The target is RuvC, a bacterial crossover junction endodeoxyribonuclease: MLVLGVDPGTAVTGYGLVRQGTRLEALEYGVIRTSSNLSLSERLLVIHEELTGVLGRHRVDLVAVEQVFFSRNVRTALAVGQARGVVLLTAAAAGVPVSEYTPLEVKDAVTGYGRADKRQVQAMVRSLLGLPSVPRPDDAADALAVAICGVHSRTLERMLSAGRAGRGGPGAPPGRSGAPQGGVGRGVRP

The starting design is a minibinder of 64 residues: GRLVLYAPTADLQERGVAILDEGDIHHVERTPMPREPGGGREYRIEVTVPPETPAVRRVAALLA

A model of the two together, with the target as the first chain:
């Protein structure tokens, strides 16, 4: 199971790929930086094209995105929302389900502590993924945290499905090939 | 198409990215994990501009 976590922004979009093996594994991470000379629509197209490339290089089971609740800066909130919309569109166009998580859910999934600060989250990302140092830049580390949250959410959904199937019938429901219902909090229906 | 520049360290990747940012060049930072324990880290900078681009030449010189 492979999850693509995304930290959206029009100027800088972070991404991270996390797989549940015997332990959590990072496969790849990085950032997409758009030129300031591009119009907004051109910047959004760059993000779309680059994330389409990531989805083409890997068989991704889920795109995990952090939900934006509030920002003290309206321009920042708008830019994040625009980039986030492109991420959702890109995943849908590739046929990959999307799950959205609050900042609290991401922090809790990574550290077990919903009020963890940024430094604590990034240190735990390094530890959980067995990395030699905290991933840089921050946007990539943040995206990896979102991906970890997605893996944990998918694991919980698998446990609940297995419990339901074990209670009353054969294994997975007929005609479904393991696609989970939406993620923690606000799921996106297929 | 796409040109890939390889930095031997994260610090050199960051310095190369700073040169591209100064030149306002669209780019992707990419860090694939090594396949083998103890394997070298791959720190990639990917661009779609020609290799003759002044900022790209400066990054290549940095990484040489």
């Amino acid at each position: 199971m492979l999850v693509l976590g995304v930290d959206p922004g029009t100027a800088v979009t972070g991404y991270g790929l996390v797989r549940q093996g015997t332990r959590l594994e990072a496969l790849e991470y990085g950032v997409i930086r758009t030129s300031s000379n591009l119009s907004l629509s051109e910047r959004l197209l760059v993000i779309h094209e680059e994330l389409t490339g990531v989805l083409g290089r890997h068989r991704v089971d889920l795109v995990a995105v952090e939900q934006v609740f509030f920002s003290r800066n309206v321009r920042t909130a708008l830019a994040v929302g625009q980039a986030r919309g492109v991420v959702l569109l890109t995943a849908a166009a590739a046929g990959v389900p999307v799950s959205e998580y609050t900042p609290l859910e991401v922090k809790d999934a990574v550290t077990g502590y919903g009020r963890a600060d940024k430094r604590q989250v990034q240190a735990m990302v390094r530890s959980l993924l067995g990395l030699p140092s905290v991933p840089r830049p921050d946007d990539a580390a943040d995206a990896l945290a979102v991906a970890i949250c997605g893996v944990h959410s998918r694991t919980l959904e698998r446990m609940l499905s297995a419990g339901r199937a074990g209670r009353g019938g054969p294994g997975a429901p007929p005609g479904r090939s393991g696609a989970p219902q939406g993620g923690v909090g606000r799921g996106v229906r297929p | 198409g796409r040109l890939v520049l390889y930095a031997p360290t994260a610090d050199l990747q960051e310095r190369g990215v700073a040169i591209l940012d100064e030149g306002d060049i669209h780019h992707v930072e990419r860090t694939p994990m090594p396949r083998e324990p103890g394997g070298g880290r791959e720190y990639r900078i990917e661009v779609t501009v020609p290799p003759e681009t002044p900022a790209v030449r400066r990054v290549a010189a940095l990484l040489a």

The site centres on an exposed strand of RuvC. The binder's second strand and the loop after it run alongside, making backbone hydrogen bonds to target Leu27, Tyr29, Val31 and Arg33. Around this pairing lie the target's polar loop at Ser35 and Ser36, a nonpolar patch at Leu131 and Pro132, and charged residues including Glu28, Glu50 and Arg136. All structures and shifts in binding described here come from computation, not experiment. Each step alters the template, meaning the best design so far.

## Step 1: Position 29

With glutamine in place of the binder's Glu29, computed binding goes up sharply. This strand residue keeps its backbone pairing with target Val31, while its salt bridge to target Arg33 becomes a hydrogen bond and its contact with target Pro137 disappears. Binder Asp11 also loses a salt bridge to target Arg136. These contacts do not readily explain the gain, though a neutral amide may cost less to shield from water than a carboxylate. The variant becomes the template.

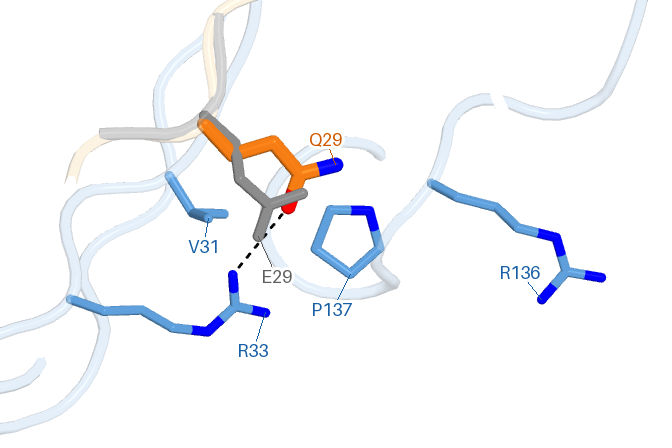
Glutamine (orange) in place of Glu29 (gray), with target Val31, Arg33, Arg136 and Pro137 in blue. Dashes in these pictures mark polar contacts in a single prediction; the text counts only contacts that most of the models share.

## Step 2: Position 27

Asparagine in place of His27 sends computed binding far down. The histidine pairs its backbone with target Arg33 and also rests against that residue, whereas the variant cannot be placed reliably on RuvC. Asparagine has no ring and generally suits strands poorly, either of which could matter. His27 stays.

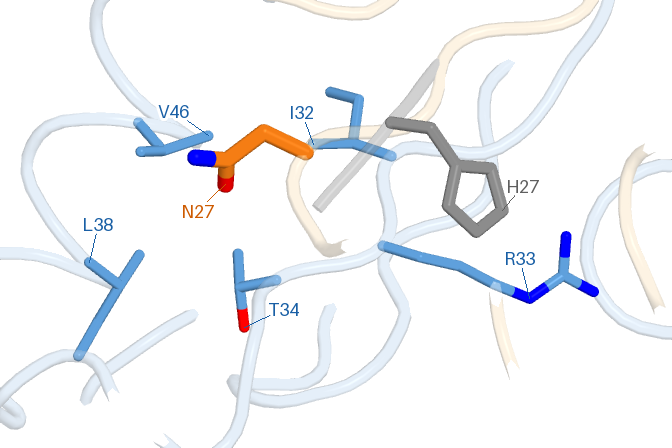
Asparagine in place of His27, overlaid on the template's pose, near target Ile32, Arg33 and Thr34.

## Step 3: Position 21

Tryptophan in place of Asp21, in the binder's first helix, brings computed binding down steeply. In the template, the aspartate forms a salt bridge with target Arg33. The variant's bound arrangement is uncertain, so lost charge pairing and added bulk are only plausible causes. The swap is dropped.

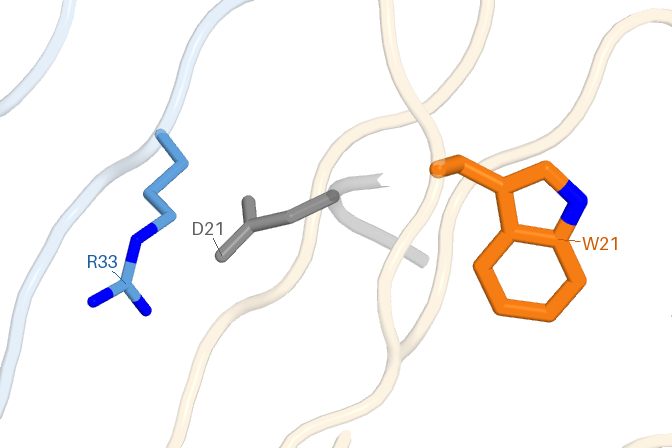
Tryptophan in place of Asp21, overlaid on the template's pose, beside target Arg33.

## Step 4: Position 27

Given tyrosine in place of His27, computed binding goes up. Both the backbone pairing and the packing with target Arg33 persist, although binder Val17 no longer touches that arginine. A larger aromatic face may support the arginine better, which would also fit the result with asparagine. Tyr27 joins the template.

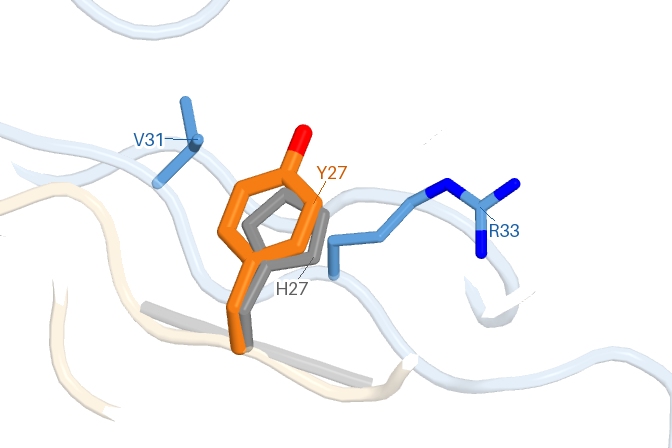
Tyrosine in place of His27, with target Val31 and Arg33.

## Step 5: Position 29

Putting glutamate back in place of Gln29 makes computed binding go down. In the current template, glutamine hydrogen-bonds to the backbone of target Arg136. Glutamate holds on to target Val31 but loses that bond, probably because it has no side-chain hydrogen to donate. Gln29 is retained.

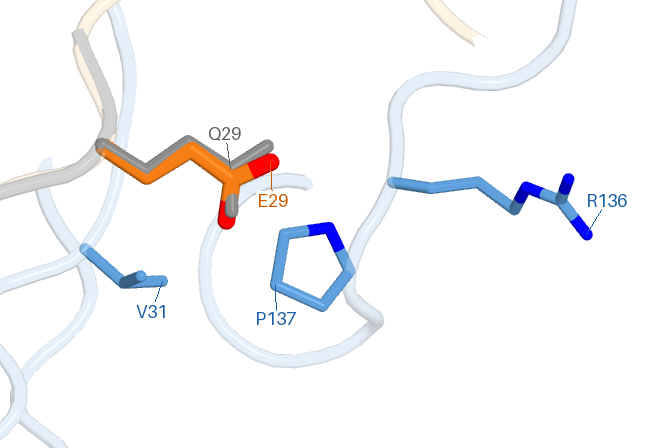
Glutamate in place of Gln29, with target Val31, Arg136 and Pro137.

## Step 6: Position 43

Phenylalanine in place of Tyr43 leaves computed binding about level. Neither ring, on the binder's third strand, makes lasting contact with RuvC, so the hydroxyl seems dispensable. A new hydrogen bond between binder Arg41 and target Tyr29 brings no evident benefit, and the template keeps tyrosine.

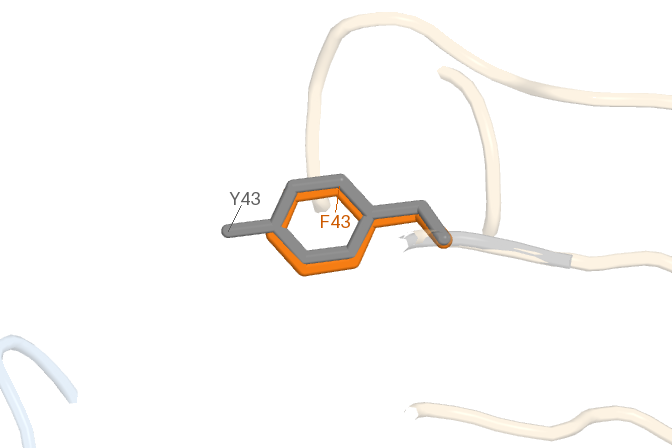
Phenylalanine in place of Tyr43, with no target residue near enough to show.

## Step 7: Position 25

With lysine in place of Ile25, computed binding goes down a long way. This loop isoleucine only grazes target Arg33, and lysine merely brushes Arg33 and Ser35, so direct contacts explain little. Isoleucine may support the loop's shape, or a positive charge may be unwelcome near the arginine. Ile25 remains.

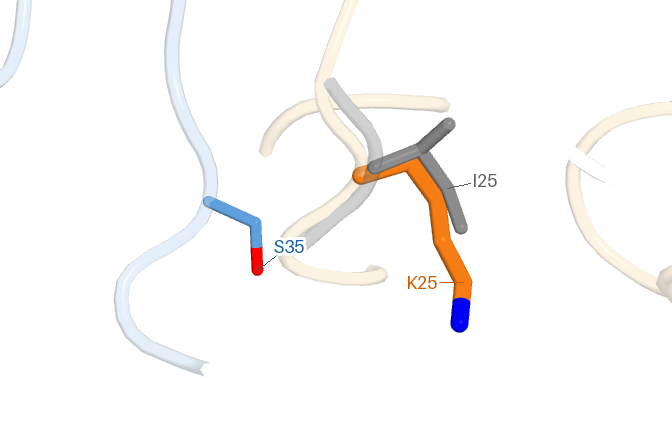
Lysine in place of Ile25, near target Ser35.

## Step 8: Position 2

Lysine in place of Arg2 makes little difference to computed binding. Either side chain forms a salt bridge from the binder's N-terminal loop to Glu50 on a target helix, suggesting that the two positive groups serve equally well. The swap is not carried forward.

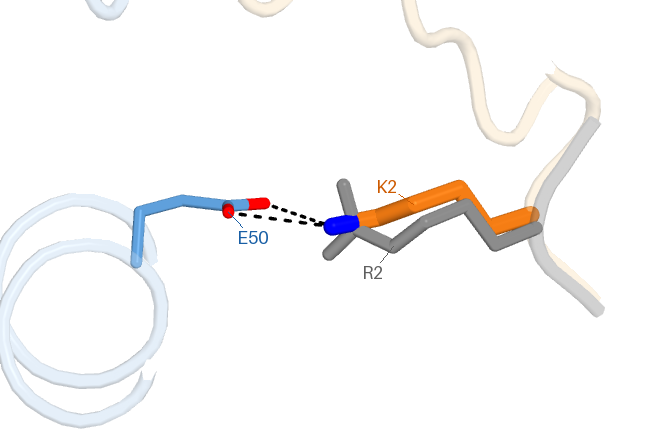
Lysine in place of Arg2, with target Glu50.

## Step 9: Position 30

Tryptophan in place of Arg30 drives computed binding down sharply. From the pairing strand, arginine lies against target Glu28 and Arg57 and forms a salt bridge with Glu28. Tryptophan keeps only the packing on Glu28. The bridge appears to be worth more than relief from the like charge of Arg57, and the bulky ring may also fit poorly. The template is unchanged.

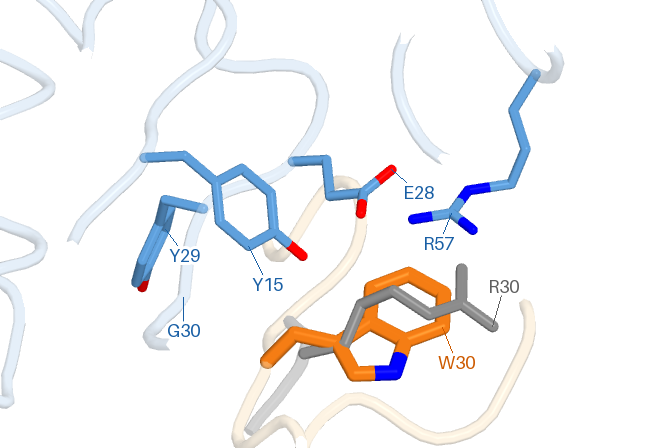
Tryptophan in place of Arg30, with target Tyr15, Glu28 and Arg57.

## Step 10: Position 33

With arginine in place of the binder's Met33, computed binding holds roughly steady. This loop methionine nestles against target Ala26, Leu27 and Leu131. Arginine preserves the packing and backbone bond with Leu27, loses the other two contacts, and forms a salt bridge to target Glu25 while approaching the like charge of target Arg19. Gains and losses may cancel. Met33 stays.

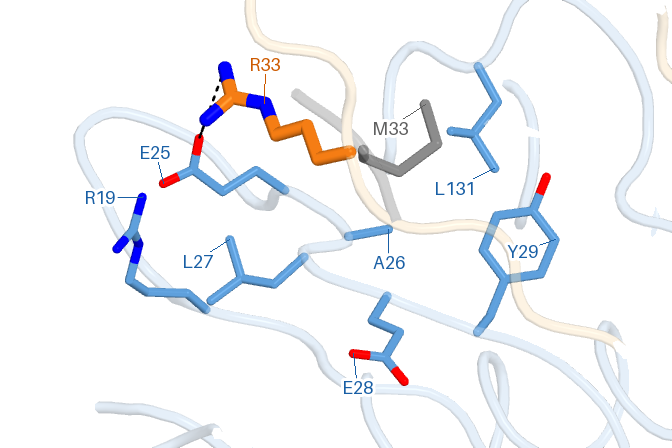
Arginine in place of Met33, among target Arg19, Glu25, Ala26, Leu27 and Leu131.

## Step 11: Position 26

Serine in place of His26 moves computed binding up. The loop histidine hydrogen-bonds to the backbone of target Arg33 and touches target Val46. Serine instead sits against target Thr34 and bonds to the backbone of Ser35, while binder Asp24 loses its bond to target Asn37. A small polar side chain may fit this target loop more comfortably. Ser26 enters the template.

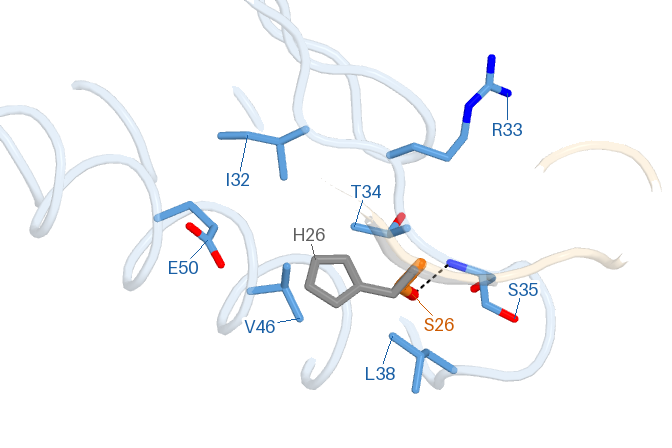
Serine in place of His26, with target Arg33, Thr34, Ser35 and Val46.

## Step 12: Position 30

When phenylalanine stands in place of Arg30, computed binding goes down. Like tryptophan, it touches target Glu28 without pairing with its charge, and again binder Gln29 loses its bond to the backbone of target Arg136. Both aromatic results suggest that packing cannot replace the salt bridge. Arg30 is kept.

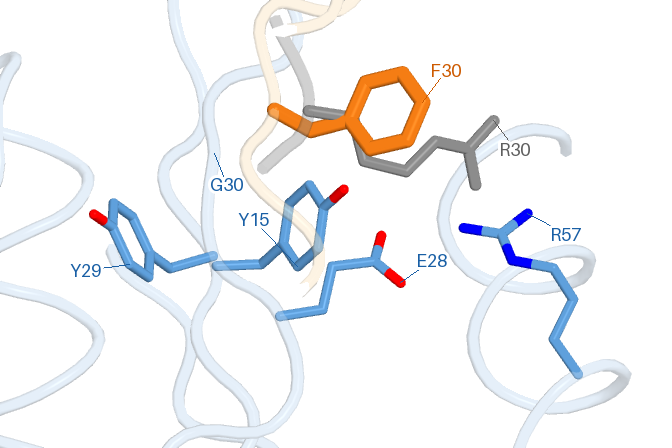
Phenylalanine in place of Arg30, with target Tyr15, Glu28 and Arg57.

## Step 13: Position 1

Glutamate in place of Gly1 has no clear effect on computed binding. The binder's first residue makes no persistent contact with RuvC in either form, and the template keeps glycine.

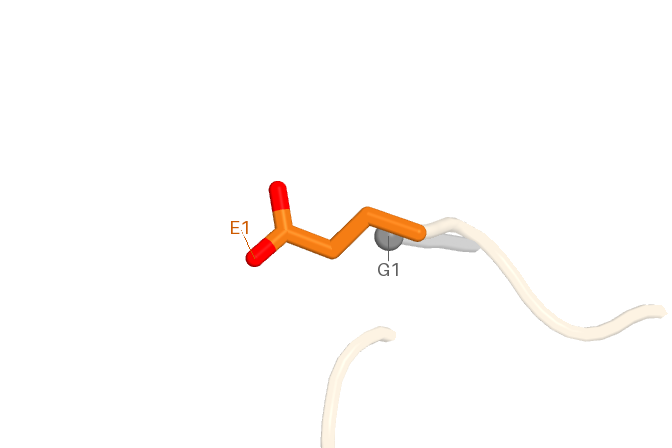
Glutamate in place of Gly1, with no target residue close enough to draw.

## Step 14: Position 29

Isoleucine in place of Gln29 takes computed binding down. It retains the contacts with target Val31 and adds packing against target Gly30 and Pro137, but gives up the hydrogen bond to the backbone of Arg136. Binder Met33 also loses touch with target Ala26 and Leu131. Taken with the glutamate results, this points to a preference for a neutral polar side chain, and Gln29 stays.

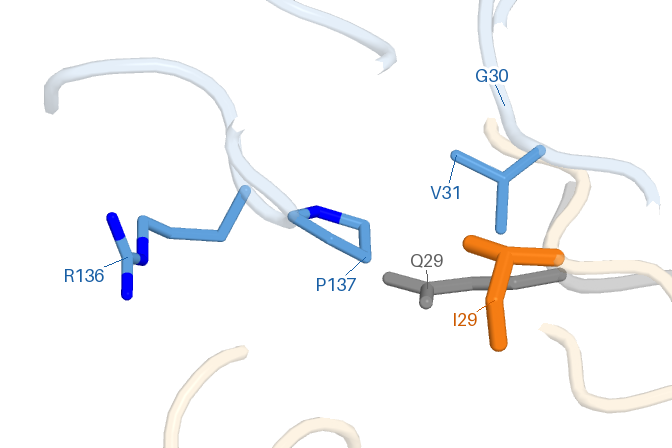
Isoleucine in place of Gln29, with target Gly30, Val31, Arg136 and Pro137.

## Step 15: Position 53

With asparagine in place of Thr53, computed binding is essentially unchanged. Neither residue engages the target consistently from this binder loop. The swap is set aside.

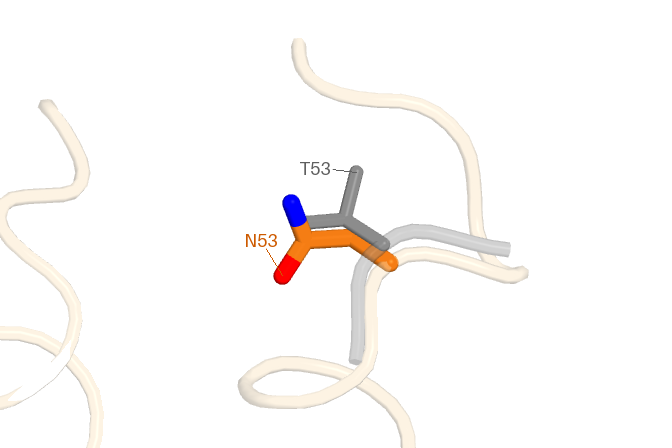
Asparagine in place of Thr53, with no target residue in range.

## Step 16: Positions 32 and 41

Valine in place of Pro32 and isoleucine in place of Arg41 come together, and computed binding goes up. At the end of the pairing strand, valine only skims target Leu27 and Glu28, as proline does. The loop isoleucine takes over arginine's contact with target Pro132. Valine may suit the strand better, and isoleucine the nonpolar proline ring, but the contacts do not settle this and neither swap can be credited alone. Both are kept.

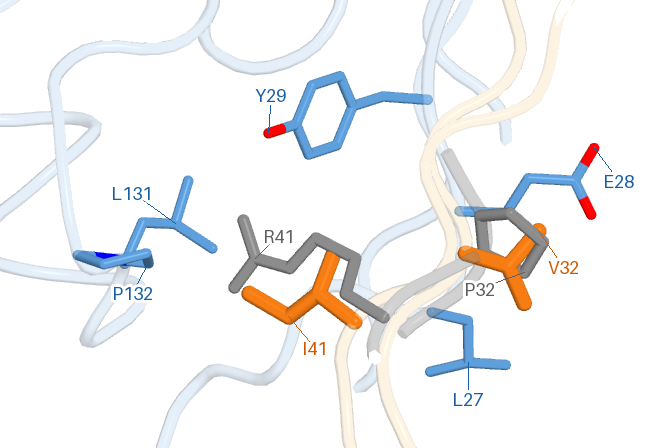
Valine in place of Pro32 and isoleucine in place of Arg41, with target Leu27, Glu28 and Pro132.

## The resulting design

The best design overall carries Ser26, Tyr27, Gln29, Val32 and Ile41, and its computed binding is far above that of the start: GRLVLYAPTADLQERGVAILDEGDISYVQRTVMPREPGGGIEYRIEVTVPPETPAVRRVAALLA

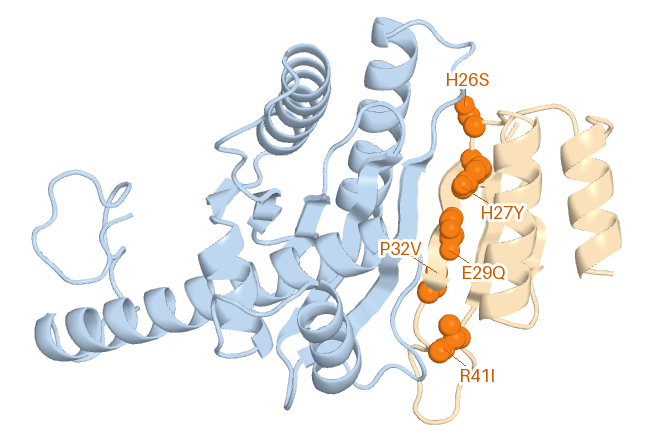
The final complex, with RuvC pale blue, the binder pale orange and side chains that differ from the start as orange spheres.

The predictions favor a binder that pairs its backbone with RuvC's exposed strand through positions 27, 29, 31 and 33. Along that stretch they prefer tyrosine at 27 against target Arg33, a neutral amide at 29 within reach of the backbone of target Arg136, and arginine at 30 opposite target Glu28. Position 33 accepts methionine or arginine.

Ahead of the strand, the favored design has aspartates at 21 and 24 that pair with target Arg33, isoleucine at 25, and a small polar serine at 26 beside target Ser35. At the margins, arginine or lysine at 2 meets target Glu50, and binder Glu14 meets target Arg136, though Glu14, like Asp24, is untested. Valine at 32 and isoleucine at 41 are favored as a pair, while the swaps tried at 1, 43 and 53 matter little.

The predictions argue against tryptophan at 21, lysine at 25, asparagine at 27, glutamate or isoleucine at 29, and an aromatic ring at 30.